User: The target is the YjbR protein from Oryzihumus, possibly a single domain of it: MSPHPRYEPGDPALLVRVRGLLADLPGVEEHFGVGHPQFQVRAKSLAMFMPEHHGVAWDAVWVKATTEVQQDLVARDGQRWFRPPYVGPRGWVGARLTAFDGDADPAWDDLGELLESAWRSVAPKRVIAAHDG
The starting binder is a nanobody: QVQLQESGGGLVQAGGSLRLSCAASGSISNIFAVGWYRQAPGKEREQVAGIYIFGSIYYADSVKGRFTISRDNDTVYLQMNSLKPEDTAVYYCAALGLIGEDDVEFEQYWGQGTQVTVSS
Where is the site?

Advisor: It spans target strands carrying His36, Met48, Met50, Trp62 and Trp92, and loops including Val34, Pro51 to Ala57, and Pro85 to Arg90. Every structure and change in binding here is a computational prediction, not an observation. Numbering is sequential along each chain, not an antibody scheme. The starting nanobody has no reliable pose.

User: What does Y58K+F106K do to the binder?

Advisor: It ranks lower than the start, which remains the incumbent. Aromatics in CDR2 and CDR3 become charged lysines, but neither design docks convincingly, so contacts offer no explanation.

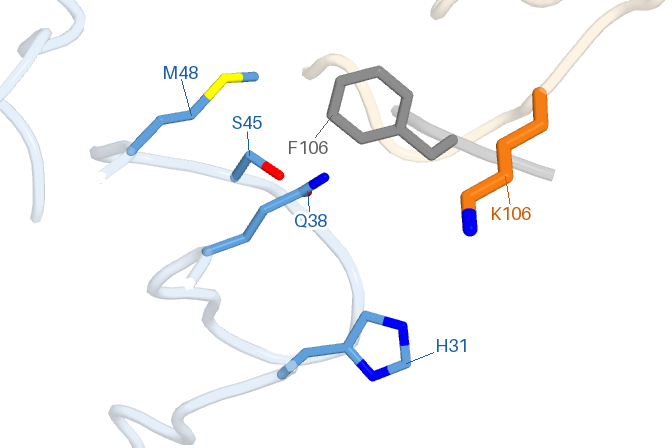
F106K is shown near target Gln38, Ser45 and Met48, with the old side chain gray, the new one orange and target residues blue. Each close-up shows one of several predicted models, with close polar atoms joined by dashes; the text follows the consensus of the predictions, so the two can differ.

User: And A33V+L98V?

Advisor: This variant ranks far higher and becomes the incumbent. A credible pose appears, with binder Val33 in CDR1 grazing target Val34 and His36, and binder Val98 in CDR3 brushing target Tyr86, Val87 and Arg90. Such light contacts suggest the valines help by shaping the loops, though their effects cannot be separated.

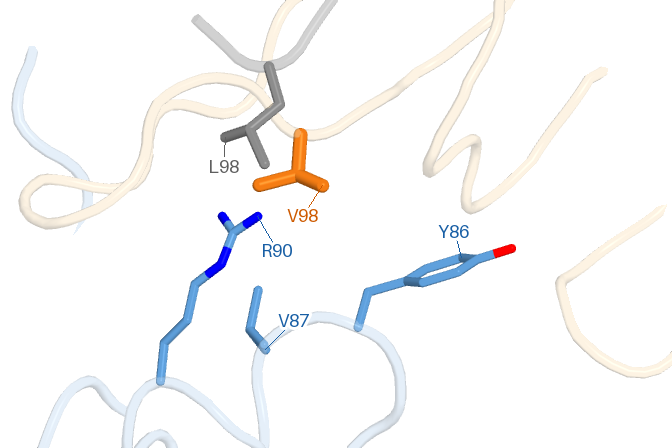
L98V is shown with target Tyr86, Val87 and Arg90.

User: What about F32W+G55W?

Advisor: It ranks far lower, and the pose dissolves. In the incumbent, binder Phe32 in CDR1 rests against target Met50, Trp62, Pro85 and Tyr86, while binder Gly55 in CDR2 skims target His54. Tryptophan may overfill that hydrophobic patch or strain a loop that needs glycine's flexibility.

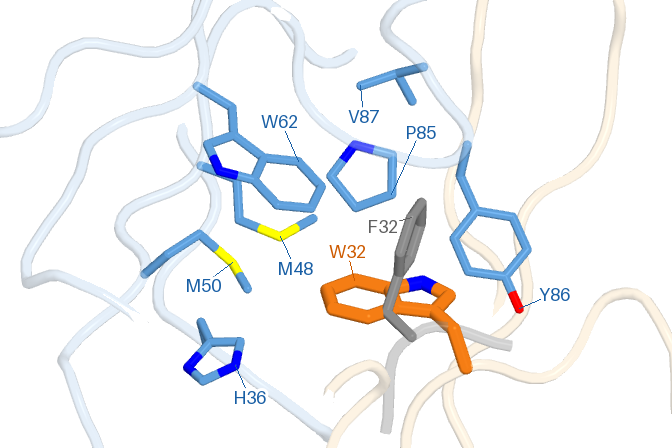
F32W is shown with target Met50, Trp62, Pro85 and Tyr86.

User: How does L96A+F106M fare?

Advisor: Far lower, with no dependable pose. Both positions are in CDR3: the leucine lies against target Val34, His36 and Met48, and the phenylalanine against target Ser45, Met48 and Trp92. A methyl group and a flexible methionine probably cover this largely nonpolar surface less well.

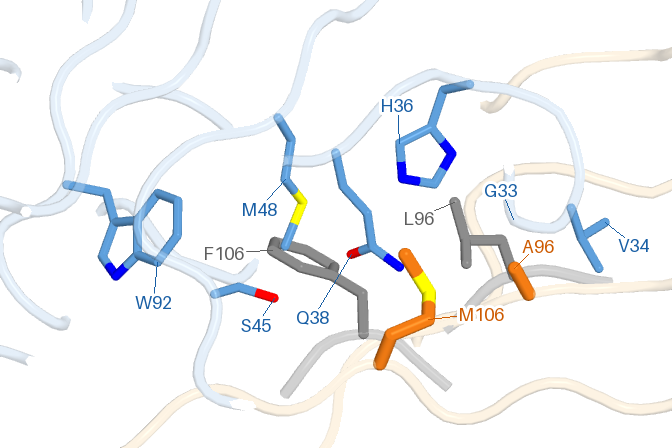
L96A+F106M is shown with target Val34, His36, Met48 and Trp92.

User: And Y52F+Y58F, in CDR2?

Advisor: Removing the two hydroxyls ranks lower. Binder Tyr52 hydrogen-bonds to target His36 and contacts target Met50 and Pro51; phenylalanine loses the bond and Pro51. Binder position 58 lets go of target Val56, and the backbone of binder Ile57 loses its bonds to target His54 and Gly55. The hydroxyls may help hold this loop in place.

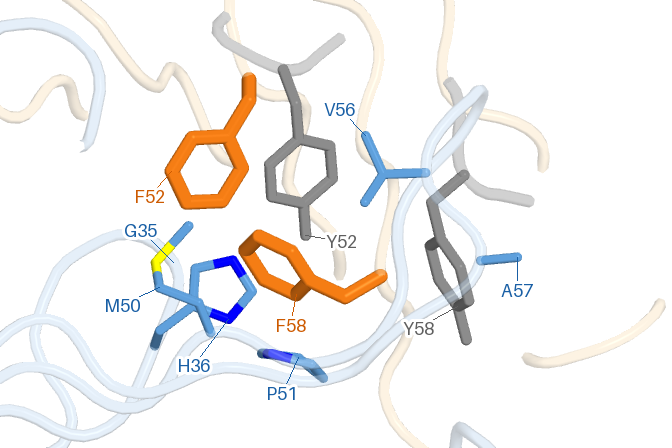
Y52F+Y58F is shown with target His36, Met50, Pro51 and Val56.

User: What happens with S56H+L96K?

Advisor: The pair ranks lower and has no settled pose. Binder Ser56 in CDR2 only skirts target Glu52, His53 and His54, whereas binder Leu96 sits on target Val34, His36 and Met48. Burying a lysine's charge there is a plausible cost, though the histidine could contribute.

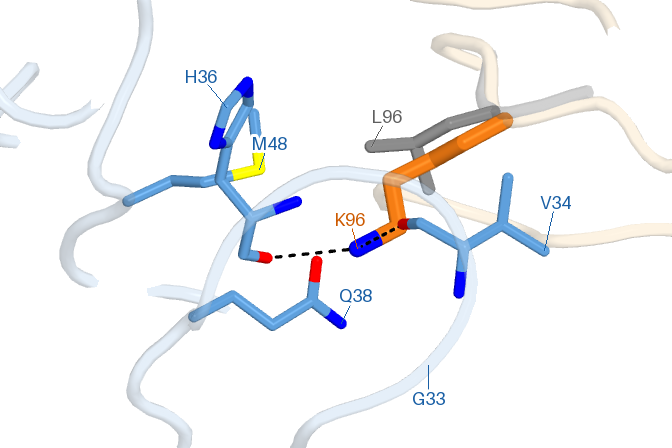
L96K is shown with target Val34, His36 and Met48.

User: And Y52M+S56R?

Advisor: This one falls far lower, again without a clear pose. Methionine has neither the ring nor the hydroxyl that binder Tyr52 offers target His36. Arginine may also crowd the target loop around His53, which serine merely brushes.

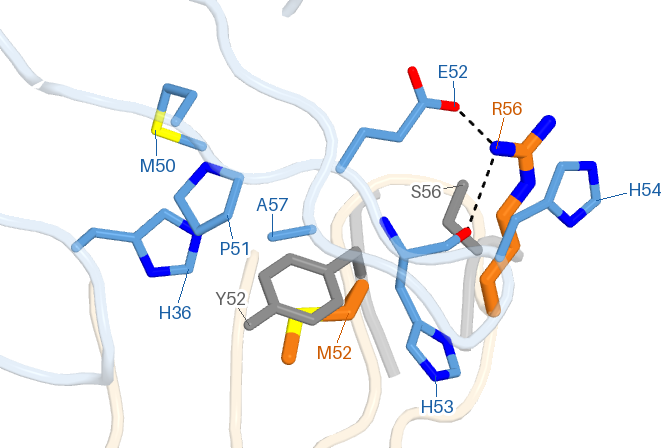
Y52M+S56R is shown with target His36, Met50 and Glu52 to His54.

User: What about F54N+V98W?

Advisor: It ranks higher and takes over as incumbent. Binder position 54, in CDR2, trades phenylalanine's contact with target Pro85 for asparagine's hydrogen bonds to the backbone of target Pro51 and Glu52. A small amide plausibly suits that exposed backbone. Binder Trp98 also leans on target Tyr86, which valine only grazes, so either substitution could be responsible.

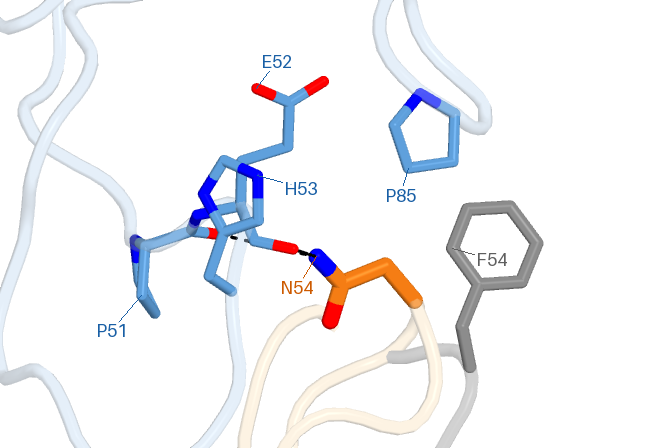
F54N is shown with target Pro51, Glu52 and Pro85.

User: How does N54Y+L96Y compare?

Advisor: It ranks far lower. Binder Tyr54 lies against target Glu52 and Pro85 but lacks asparagine's backbone bonds. Binder Tyr96 stays on target Val34 and Met48 and adds a hydrogen bond to target Gln38, yet binder Tyr52 loses hold of target His36 and Met50. The larger rings seem to disturb more than they add.

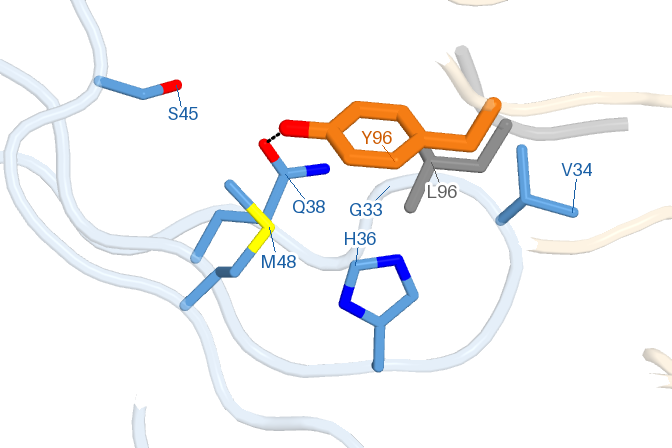
L96Y is shown with target Val34, His36, Gln38 and Met48.

User: And I53W+D103W?

Advisor: That also comes out far lower. In CDR2, binder Trp53 keeps isoleucine's contacts with target Pro85 and Tyr86 and reaches target Met50 and Trp62. In CDR3, binder Asp103 has a salt bridge to target Lys64 and touches target Lys44; tryptophan abandons both for target Val87, Arg90 and Trp92. The new packing may not repay the lost charge pairing.

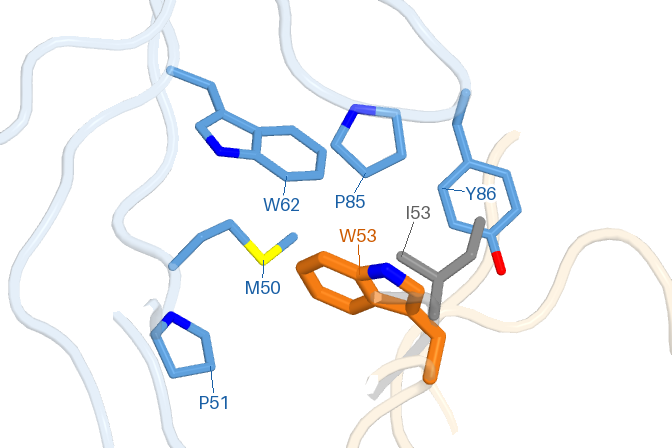
I53W is shown with target Met50, Trp62, Pro85 and Tyr86.

User: What does F32Y+E105N do?

Advisor: It ranks lower. Binder Tyr32 retains target Trp62 and Tyr86 but loses phenylalanine's contacts with target Met48 and Val87, perhaps because a hydroxyl fits poorly in nonpolar surroundings. In CDR3, glutamate's contact with target Ala43 gives way to asparagine's hydrogen bonds to the backbone of target Ala43 and Ser45, without a net benefit for the pair.

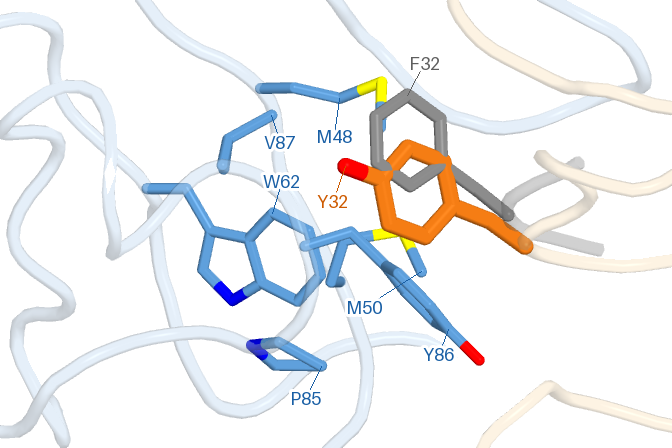
F32Y is shown with target Met48, Trp62, Tyr86 and Val87.

User: And Y52W+G100D?

Advisor: The variant ranks far lower and no longer docks reliably. Tryptophan probably cannot reproduce binder Tyr52's bond to target His36. Binder Gly100 in CDR3 bonds to target Arg90 through its backbone, and although aspartate could in principle pair with arginine, no pose supports that.

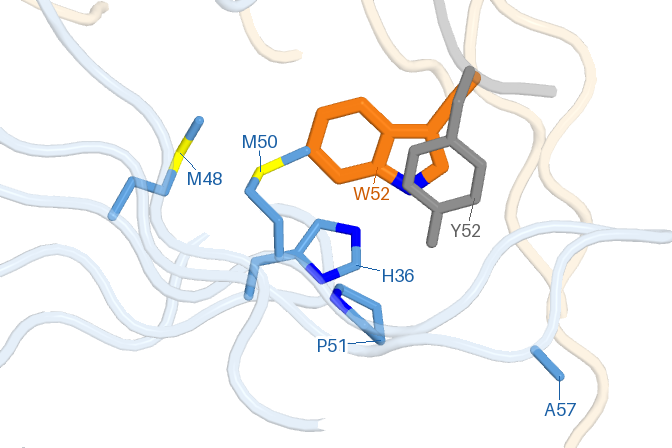
Y52W is shown with target His36, Met50 and Pro51.

User: What about W98V+E105R?

Advisor: This ranks higher, making it the incumbent. The restored binder Val98 only grazes target Tyr86, Val87 and Arg90, so tryptophan's firmer contact looks dispensable. Binder Arg105 touches target Ala43 just as glutamate does, with no salt bridge. Elsewhere, binder Glu46 meets target Tyr7 and binder Tyr52 reaches target Ala57, while binder Asn54 drops its bond to target Glu52. The contacts do not clearly explain the gain.

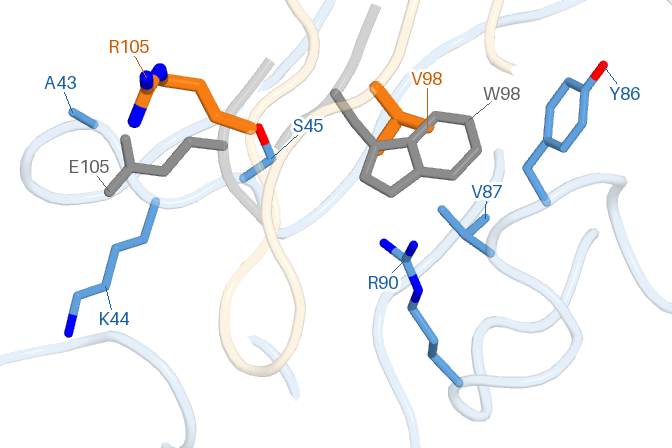
W98V+E105R is shown with target Ala43, Tyr86, Val87 and Arg90.

User: How does I31L+G100L do?

Advisor: It ranks about level, so the incumbent stays. Either side chain at binder position 31, in CDR1, just brushes target Tyr86. Binder Leu100 keeps glycine's backbone bond to target Arg90 and adds packing against it, but other contacts slip, including that of binder Asp103 with target Lys44. Gains and losses may cancel.

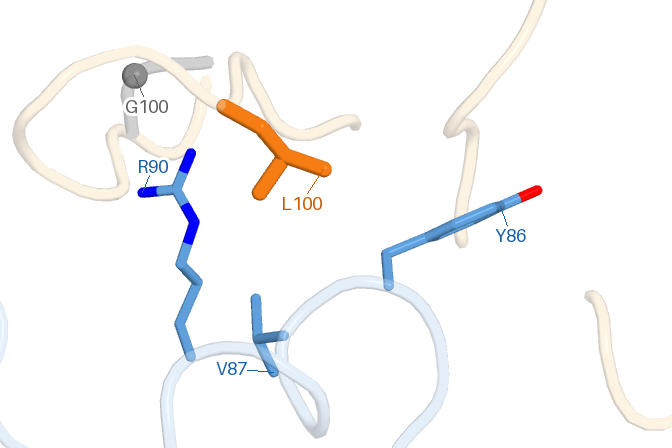
G100L is shown with target Tyr86, Val87 and Arg90, the old binder laid onto the new pose.

User: And F32L+N54F?

Advisor: It ranks lower. Binder Leu32 holds target Trp62 and Tyr86 but loses phenylalanine's contacts with target Met50 and Pro85. Binder Phe54 returns to target Pro85, giving up asparagine's bond to the backbone of target Pro51. Both losses plausibly matter.

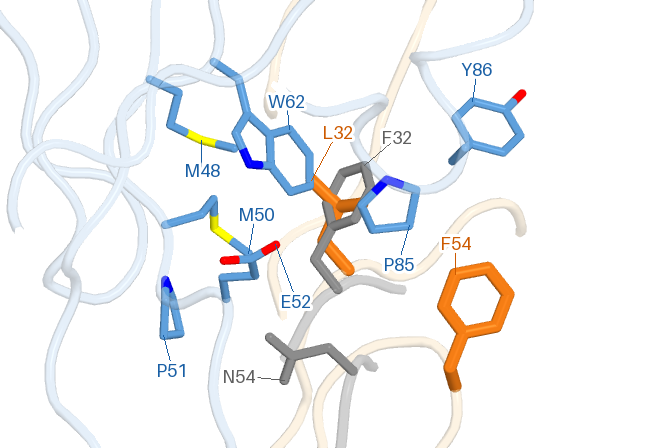
F32L+N54F is shown with target Met50, Pro51, Trp62, Pro85 and Tyr86.

User: Which design is best overall?

Advisor: The one carrying A33V+F54N+L98V+E105R, which ranks far higher than the start, with a moderately confident predicted interface: QVQLQESGGGLVQAGGSLRLSCAASGSISNIFVVGWYRQAPGKEREQVAGIYINGSIYYADSVKGRFTISRDNDTVYLQMNSLKPEDTAVYYCAALGVIGEDDVRFEQYWGQGTQVTVSS

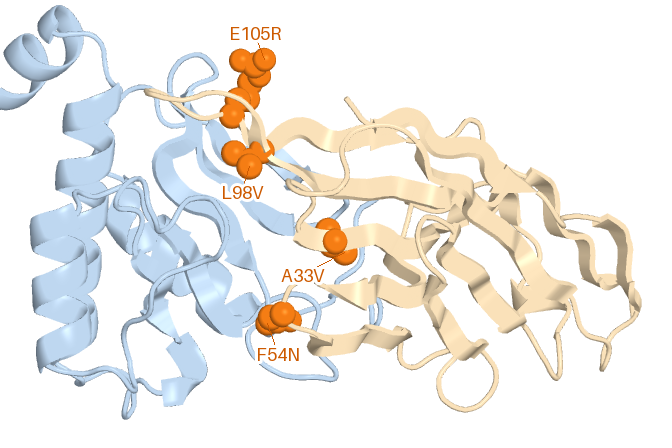
The whole final complex shows the target in pale blue, the binder in pale orange and side chains that differ from the start as orange spheres.

User: What does this target want from a binder?

Advisor: The predictions favor a closely fitted hydrophobic core: binder Phe32 and Ile53 on the target patch around Pro85 and Tyr86, binder Leu96 on target Val34 and Met48, and binder Phe106 on target Met48 and Trp92. Around it they favor precise polar contacts: binder Tyr52 to target His36, binder Asn54 to the backbone of target Pro51, and binder Asp103 to target Lys44 and Lys64. Valines at binder positions 33 and 98 accompany the appearance of a pose, Arg105 belongs to a favored pair, and positions 31 and 100 tolerate leucine.

The predictions disfavor resizing binder Phe32 or Leu96, charge at binder position 96, replacing binder Tyr52, an aromatic at binder position 54, and bulk in place of binder Ser56 or Asp103. Since all substitutions come in pairs, each single-position preference is an inference.